# Tuning a nanobody against the sulfur carrier protein ThiS

The starting design was a 120-residue nanobody that sat mainly through its CDR3 on a strand-and-helix face of ThiS from Formicincola oecophyllae. All structures and outcomes here were predicted computationally, with no experimental check.

Target: MPQRAETAPEAGGGHFILNGERYALPLGKAPLSLAQVLEALSVEPYQVATAHNGQFIPQGARKARMVRAGDRVEVIAPMQGG

Starting nanobody: QVQLQESGGGLVQAGGSLRLSCAASGSIKRLGDMDWDRQAPGKQRELVATISRSGDTDYADSVKGRFTISRDNAKNTVYLQMNSLKPEDTAVYYCNALALTRSNSIAAYWGQGTQVTVSS

Numbering runs sequentially along each chain, not by an antibody scheme. In CDR3, Asn104 and Ile106 made backbone hydrogen bonds with target Ala24, while Leu98, Leu100 and Ile106 covered a hydrophobic patch. Binder Asp35 and Asn96 held target Lys29. In CDR1, Arg30 formed a salt bridge with target Glu44 and Asp33 lay near target Glu39, which shared a backbone hydrogen bond with Arg53 of CDR2.

## Step 1: N104G

With N104G in place, predicted binding was far weaker than for the starting design, which remained the baseline. Asn104 had hydrogen-bonded to the backbones of target Arg22 and Ala24 and rested against Tyr23. The glycine variant could not be placed reliably. Losing the side chain and loosening CDR3 probably both undermined the pairing with the target strand.

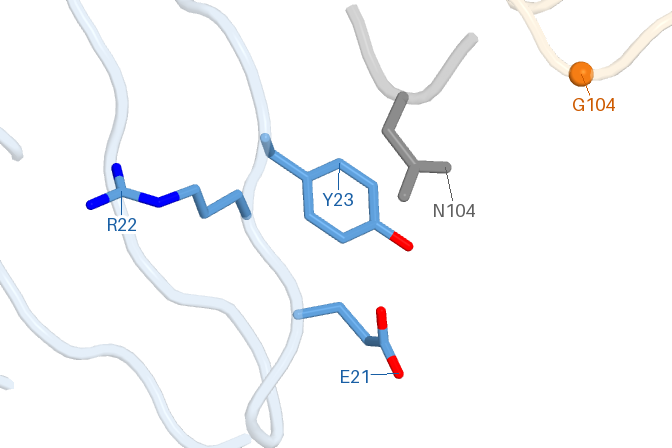
N104G laid onto the earlier pose, with the old residue gray, the new one orange, and target Glu21, Arg22 and Tyr23 blue. Dashes in these pictures mark polar contacts in a single prediction; only those that persist from model to model count as bonds in the text.

## Step 2: D33F

My reading of the prediction was that D33F strengthened binding, and it entered the baseline. Asp33 had put a negative charge beside target Glu39. Phenylalanine instead lay against target Ala35, Gln36 and Glu39, with a backbone hydrogen bond to the last, so the gain plausibly came from trading repulsion for packing. Binder Arg53 also settled against Glu39, and Asn104 gained a hydrogen bond to target Glu21.

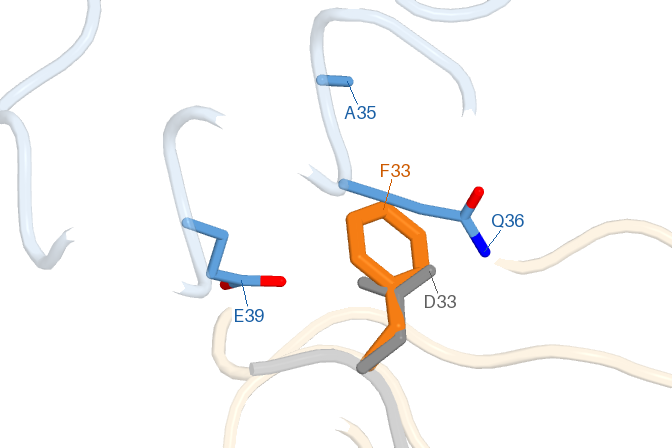
D33F beside target Ala35, Gln36 and Glu39.

## Step 3: S54G+D56R+I106N

The computed verdict on S54G+D56R+I106N was a large loss, leaving the baseline unchanged. No convincing complex emerged. In CDR2, Ser54 had only grazed target Glu39 and Asp56 had no consistent partner, whereas Ile106 had nestled among target Phe16, Pro26, Leu32, Val37 and Ala40. A polar amide in that greasy patch is the natural suspect, though it was not tested alone.

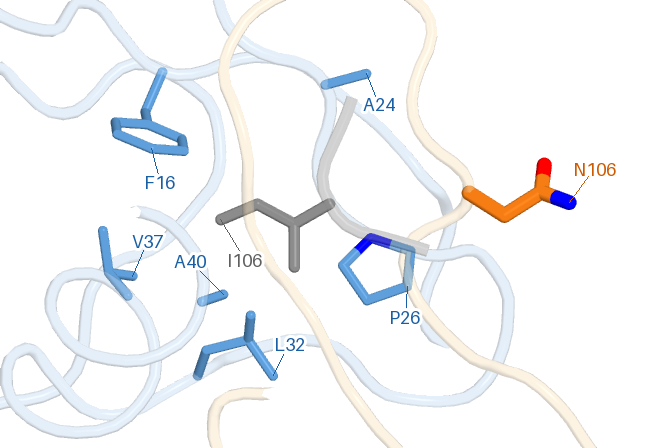
I106N laid onto the earlier pose, with target Phe16, Ala24, Pro26, Leu32, Val37 and Ala40.

## Step 4: S52L

The calculation for S52L gave much weaker binding, so it was not kept. Ser52 in CDR2 had scarcely reached target Glu39. Leucine packed against it, and binder Trp110 met target Lys29, but Phe33 lost its packing with target Ala35 and Arg53 its packing with Glu39. In this background, the larger side chain may have crowded its neighbours.

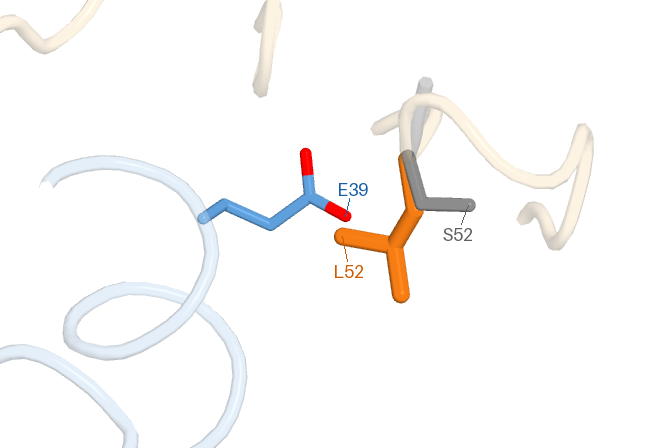
S52L beside target Glu39, with the old binder laid onto the new pose.

## Step 5: S105L

Once S105L was made, binding was expected to be better, and the substitution was carried forward. Ser105 in CDR3 had just brushed target Ala24, while leucine packed against both Ala11 and Ala24. Binder Ala107 and Tyr109 also picked up target Pro9, although Ile106 let go of Pro26. The added nonpolar surface seemed to help CDR3 engage the target's N-terminal loop.

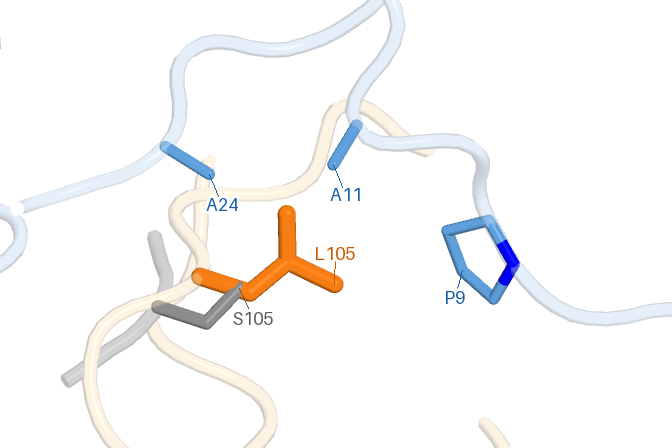
S105L with target Pro9, Ala11 and Ala24.

## Step 6: R53D

Checked in silico, R53D looked like a severe downgrade and was dropped. Aspartate kept the backbone hydrogen bond to target Glu39 but lacked arginine's packing against it. The nanobody shifted, and its Asp35 and Asn96 lost their bonds to target Lys29. Bringing another carboxylate toward this acidic stretch was probably unfavorable.

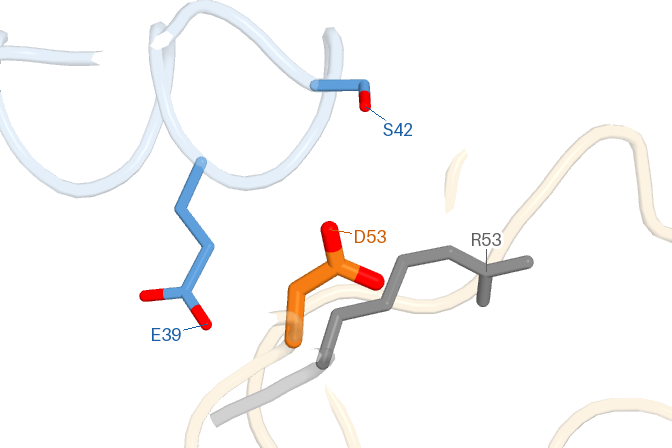
R53D near target Glu39 and Ser42, with the old binder laid onto the new pose.

## Step 7: Y109K

With Y109K in place, modelled binding fell far below the baseline, so tyrosine stayed. Tyr109, at the end of CDR3, had leaned on target Pro9, and the lysine variant found no dependable docking position. Aromatic rings pack well against proline, something a flexible, charged chain may have been unable to reproduce.

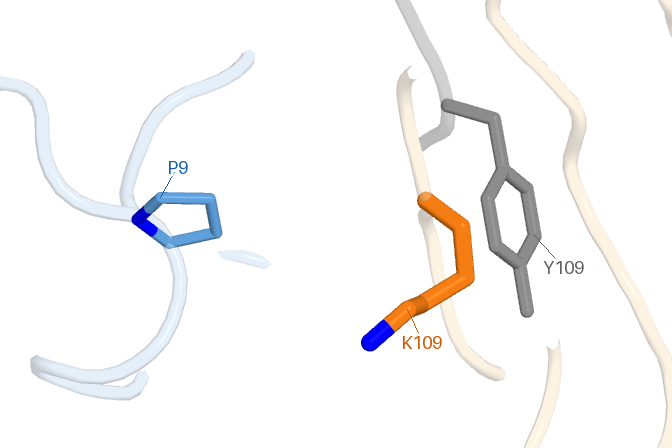
Y109K beside target Pro9.

## Step 8: T57A

I read the prediction for T57A as stronger binding, and it joined D33F and S105L in the baseline. Thr57 in CDR2 had made only glancing contact with target Lys63, and alanine had no persistent partner. The contacts did not explain this gain.

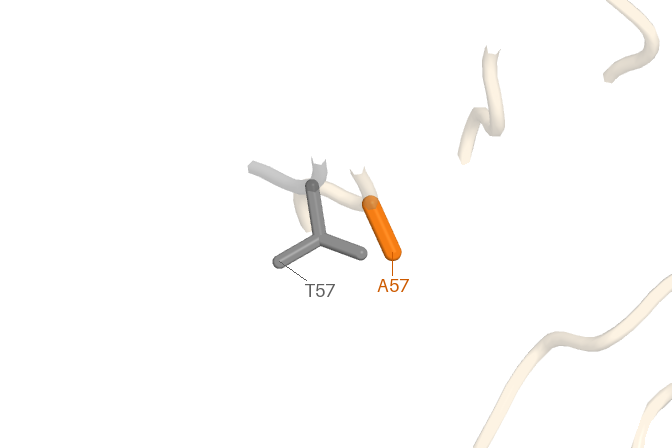
T57A, with no target residue near enough to draw.

## Step 9: G32L+L105S+I106L

For G32L+L105S+I106L, the predicted verdict was a heavy loss, and none was retained. The variant had no trustworthy pose. It added bulk in CDR1, where Gly32 had skimmed target Glu39, and removed the leucine that had helped in step 5. It also reshaped binder residue 106, which had fitted against target Phe16, Leu32, Val37, Ala40 and Leu41. Any of the three could have contributed.

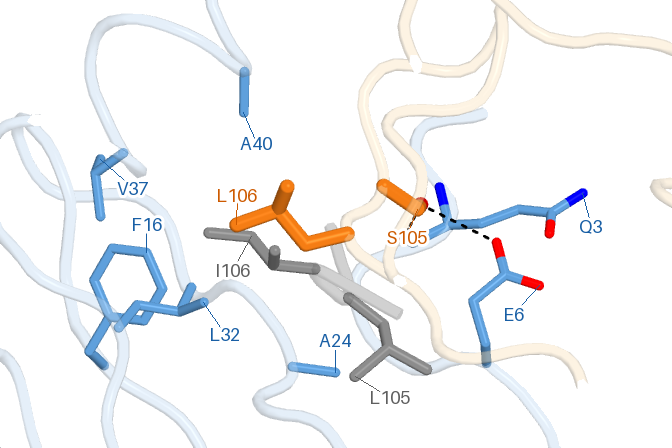
I106L and L105S with target Gln3, Glu6, Phe16, Ala24, Leu32, Val37 and Ala40.

## Step 10: L98I

Computed binding for L98I was much weaker, and the baseline stood. Leu98 in CDR3 had touched target Lys29, Leu32 and Gln36, but isoleucine kept only the latter two. The binder moved and, despite some new contacts, lost the Asp35 salt bridge to target Lys29 and the Phe33 backbone bond to Glu39. Branching closer to the backbone apparently fitted poorly, even at equal size.

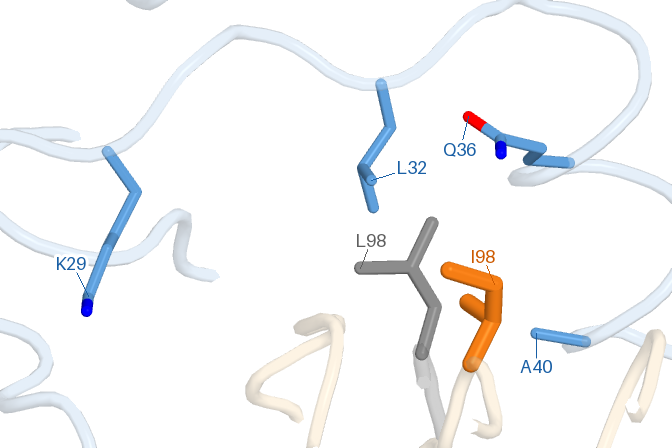
L98I among target Lys29, Leu32, Gln36 and Ala40.

## Step 11: Y109T

When Y109T was made, binding was expected to be far poorer, so it too was discarded. Replacing the ring that had covered target Pro9 again left no credible complex. Since neutral threonine failed as lysine had, the missing ring seemed a better explanation than added charge.

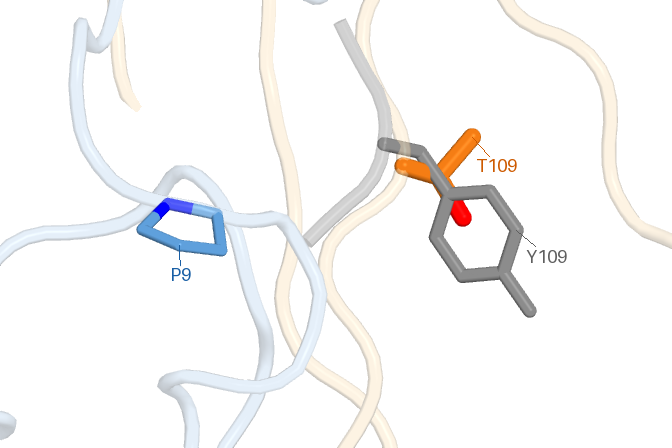
Y109T beside target Pro9.

## Step 12: S52L+R53H+A108D

In silico, S52L+R53H+A108D looked like an upgrade, and all three entered the baseline. In CDR2, Leu52 packed against target Glu39. His53 kept the backbone bond to Glu39, added hydrogen bonds to target Glu39 and Glu44, and rested on Glu39 and Ser42. In CDR3, where Ala108 had touched target Pro26 and Lys29, aspartate formed a salt bridge with that lysine.

The pose changed, moving binder Arg30 from target Ser42 to Leu41 and bringing Leu98 onto Glu39 and Ala40. S52L alone had fared badly, so its effect may depend on its neighbours, but no single substitution could be credited.

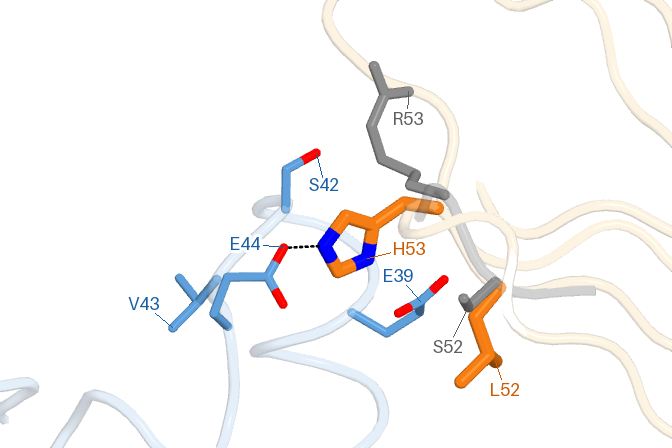
R53H and S52L with target Glu39, Ser42, Val43 and Glu44, the old binder laid onto the new pose.

## Step 13: A107T

With A107T in place, predicted binding was far weaker than for the baseline, which kept alanine. Ala107 in CDR3 had been tucked against target Pro9 and Pro26, and threonine held neither. The nanobody repositioned, costing His53 a hydrogen bond and its packing with target Glu39. The site was probably too tight for a branched side chain.

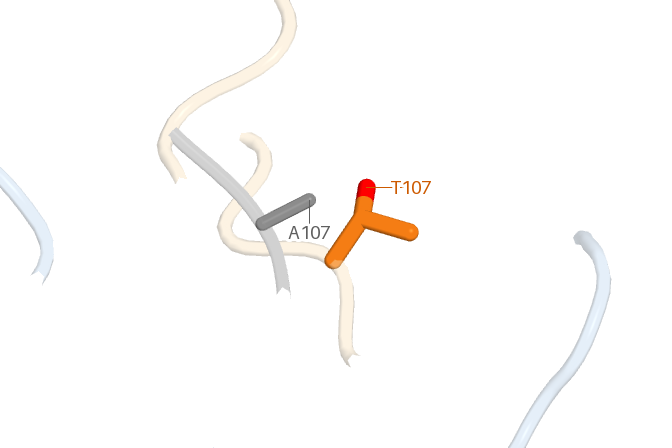
A107T, with the old binder laid onto the new pose and no target residue near enough to draw.

## Step 14: L52I

My take from the model was that L52I left binding about unchanged, so leucine stayed. Both side chains lay against target Glu39, suggesting that this CDR2 contact cared little about where the chain branched.

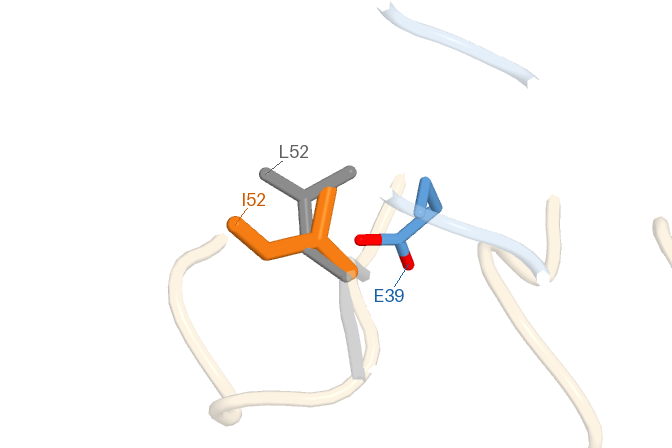
L52I beside target Glu39.

## Step 15: D108L

The modelled verdict on D108L was a large loss, and aspartate was retained. Leucine could not form the salt bridge to target Lys29, and no reliable binding mode appeared. Alanine had been workable here earlier, so the cause may have been leucine's bulk, the newer pose's reliance on that charge pair, or both.

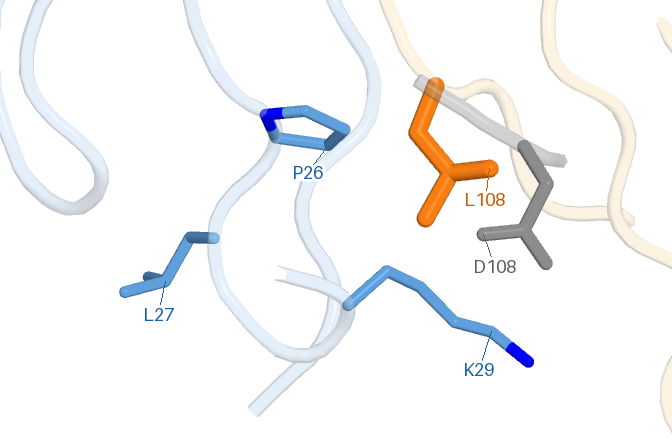
D108L near target Pro26, Leu27 and Lys29.

## Step 16: L98P

For L98P, computed binding was much weaker, and the baseline held. Leu98 had by now spanned target Gln36, Glu39 and Ala40, whereas proline hardly reached Ala40. The binder slid, loosening the grip of His53 on target Glu39. Proline's short reach and backbone constraints probably both hurt at the base of CDR3.

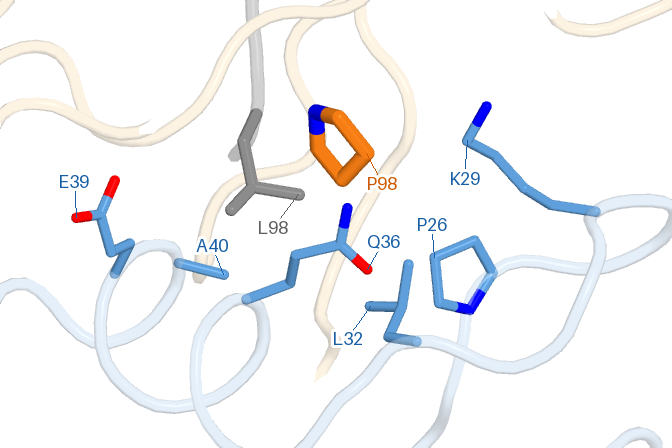
L98P with target Pro26, Lys29, Leu32, Gln36, Glu39 and Ala40.

## Step 17: K29S

Once K29S was made, binding was expected to be far poorer, so it was left out. The binder's own Lys29, in CDR1, had made only marginal contact with target Glu21, and serine made no lasting contact. Yet the pose moved, with binder Arg30 leaving target Leu41 and His53 losing contacts with Glu39. Lost long-range attraction is possible, but the local contacts did not explain so large a drop.

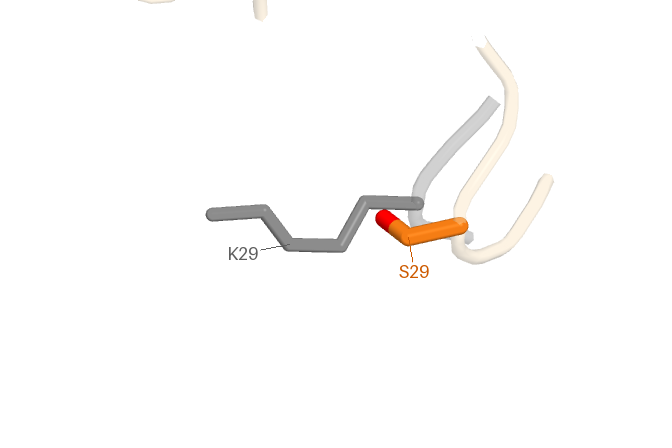
K29S, with the old binder laid onto the new pose and no target residue near enough to draw.

## The best design and what this target wants

The best design came from step 12 and carried D33F+S52L+R53H+T57A+S105L+A108D. It was predicted to bind far better than the start, with a confidently modelled interface.

Final nanobody: QVQLQESGGGLVQAGGSLRLSCAASGSIKRLGFMDWDRQAPGKQRELVATILHSGDADYADSVKGRFTISRDNAKNTVYLQMNSLKPEDTAVYYCNALALTRSNLIADYWGQGTQVTVSS

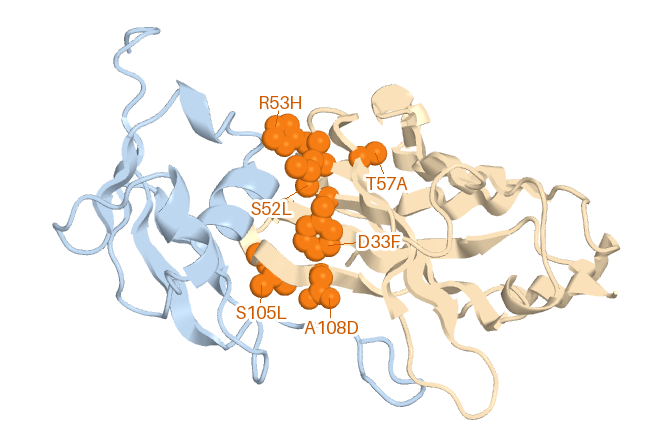
The final complex, with the target pale blue, the binder pale orange and the substituted side chains as orange spheres.

The predictions favored an interface carried by CDR3. Asn104 and Ile106 paired with the target strand at Ala24, while Leu98, Leu100, Leu105 and Ile106 supplied nonpolar packing. A small Ala107 and an aromatic Tyr109 suited target Pro9, and Asp108 complemented target Lys29.

Around target Glu39, they favored packing and hydrogen bonding: phenylalanine at binder position 33, and histidine at 53 together with leucine or isoleucine at 52. Binder Lys29 and Ala57 were also preferred, for unclear reasons.

They disfavored acidic side chains at binder positions 33 and 53, glycine at 104, isoleucine or proline at 98, threonine at 107, leucine at 108, and loss of the ring at 109.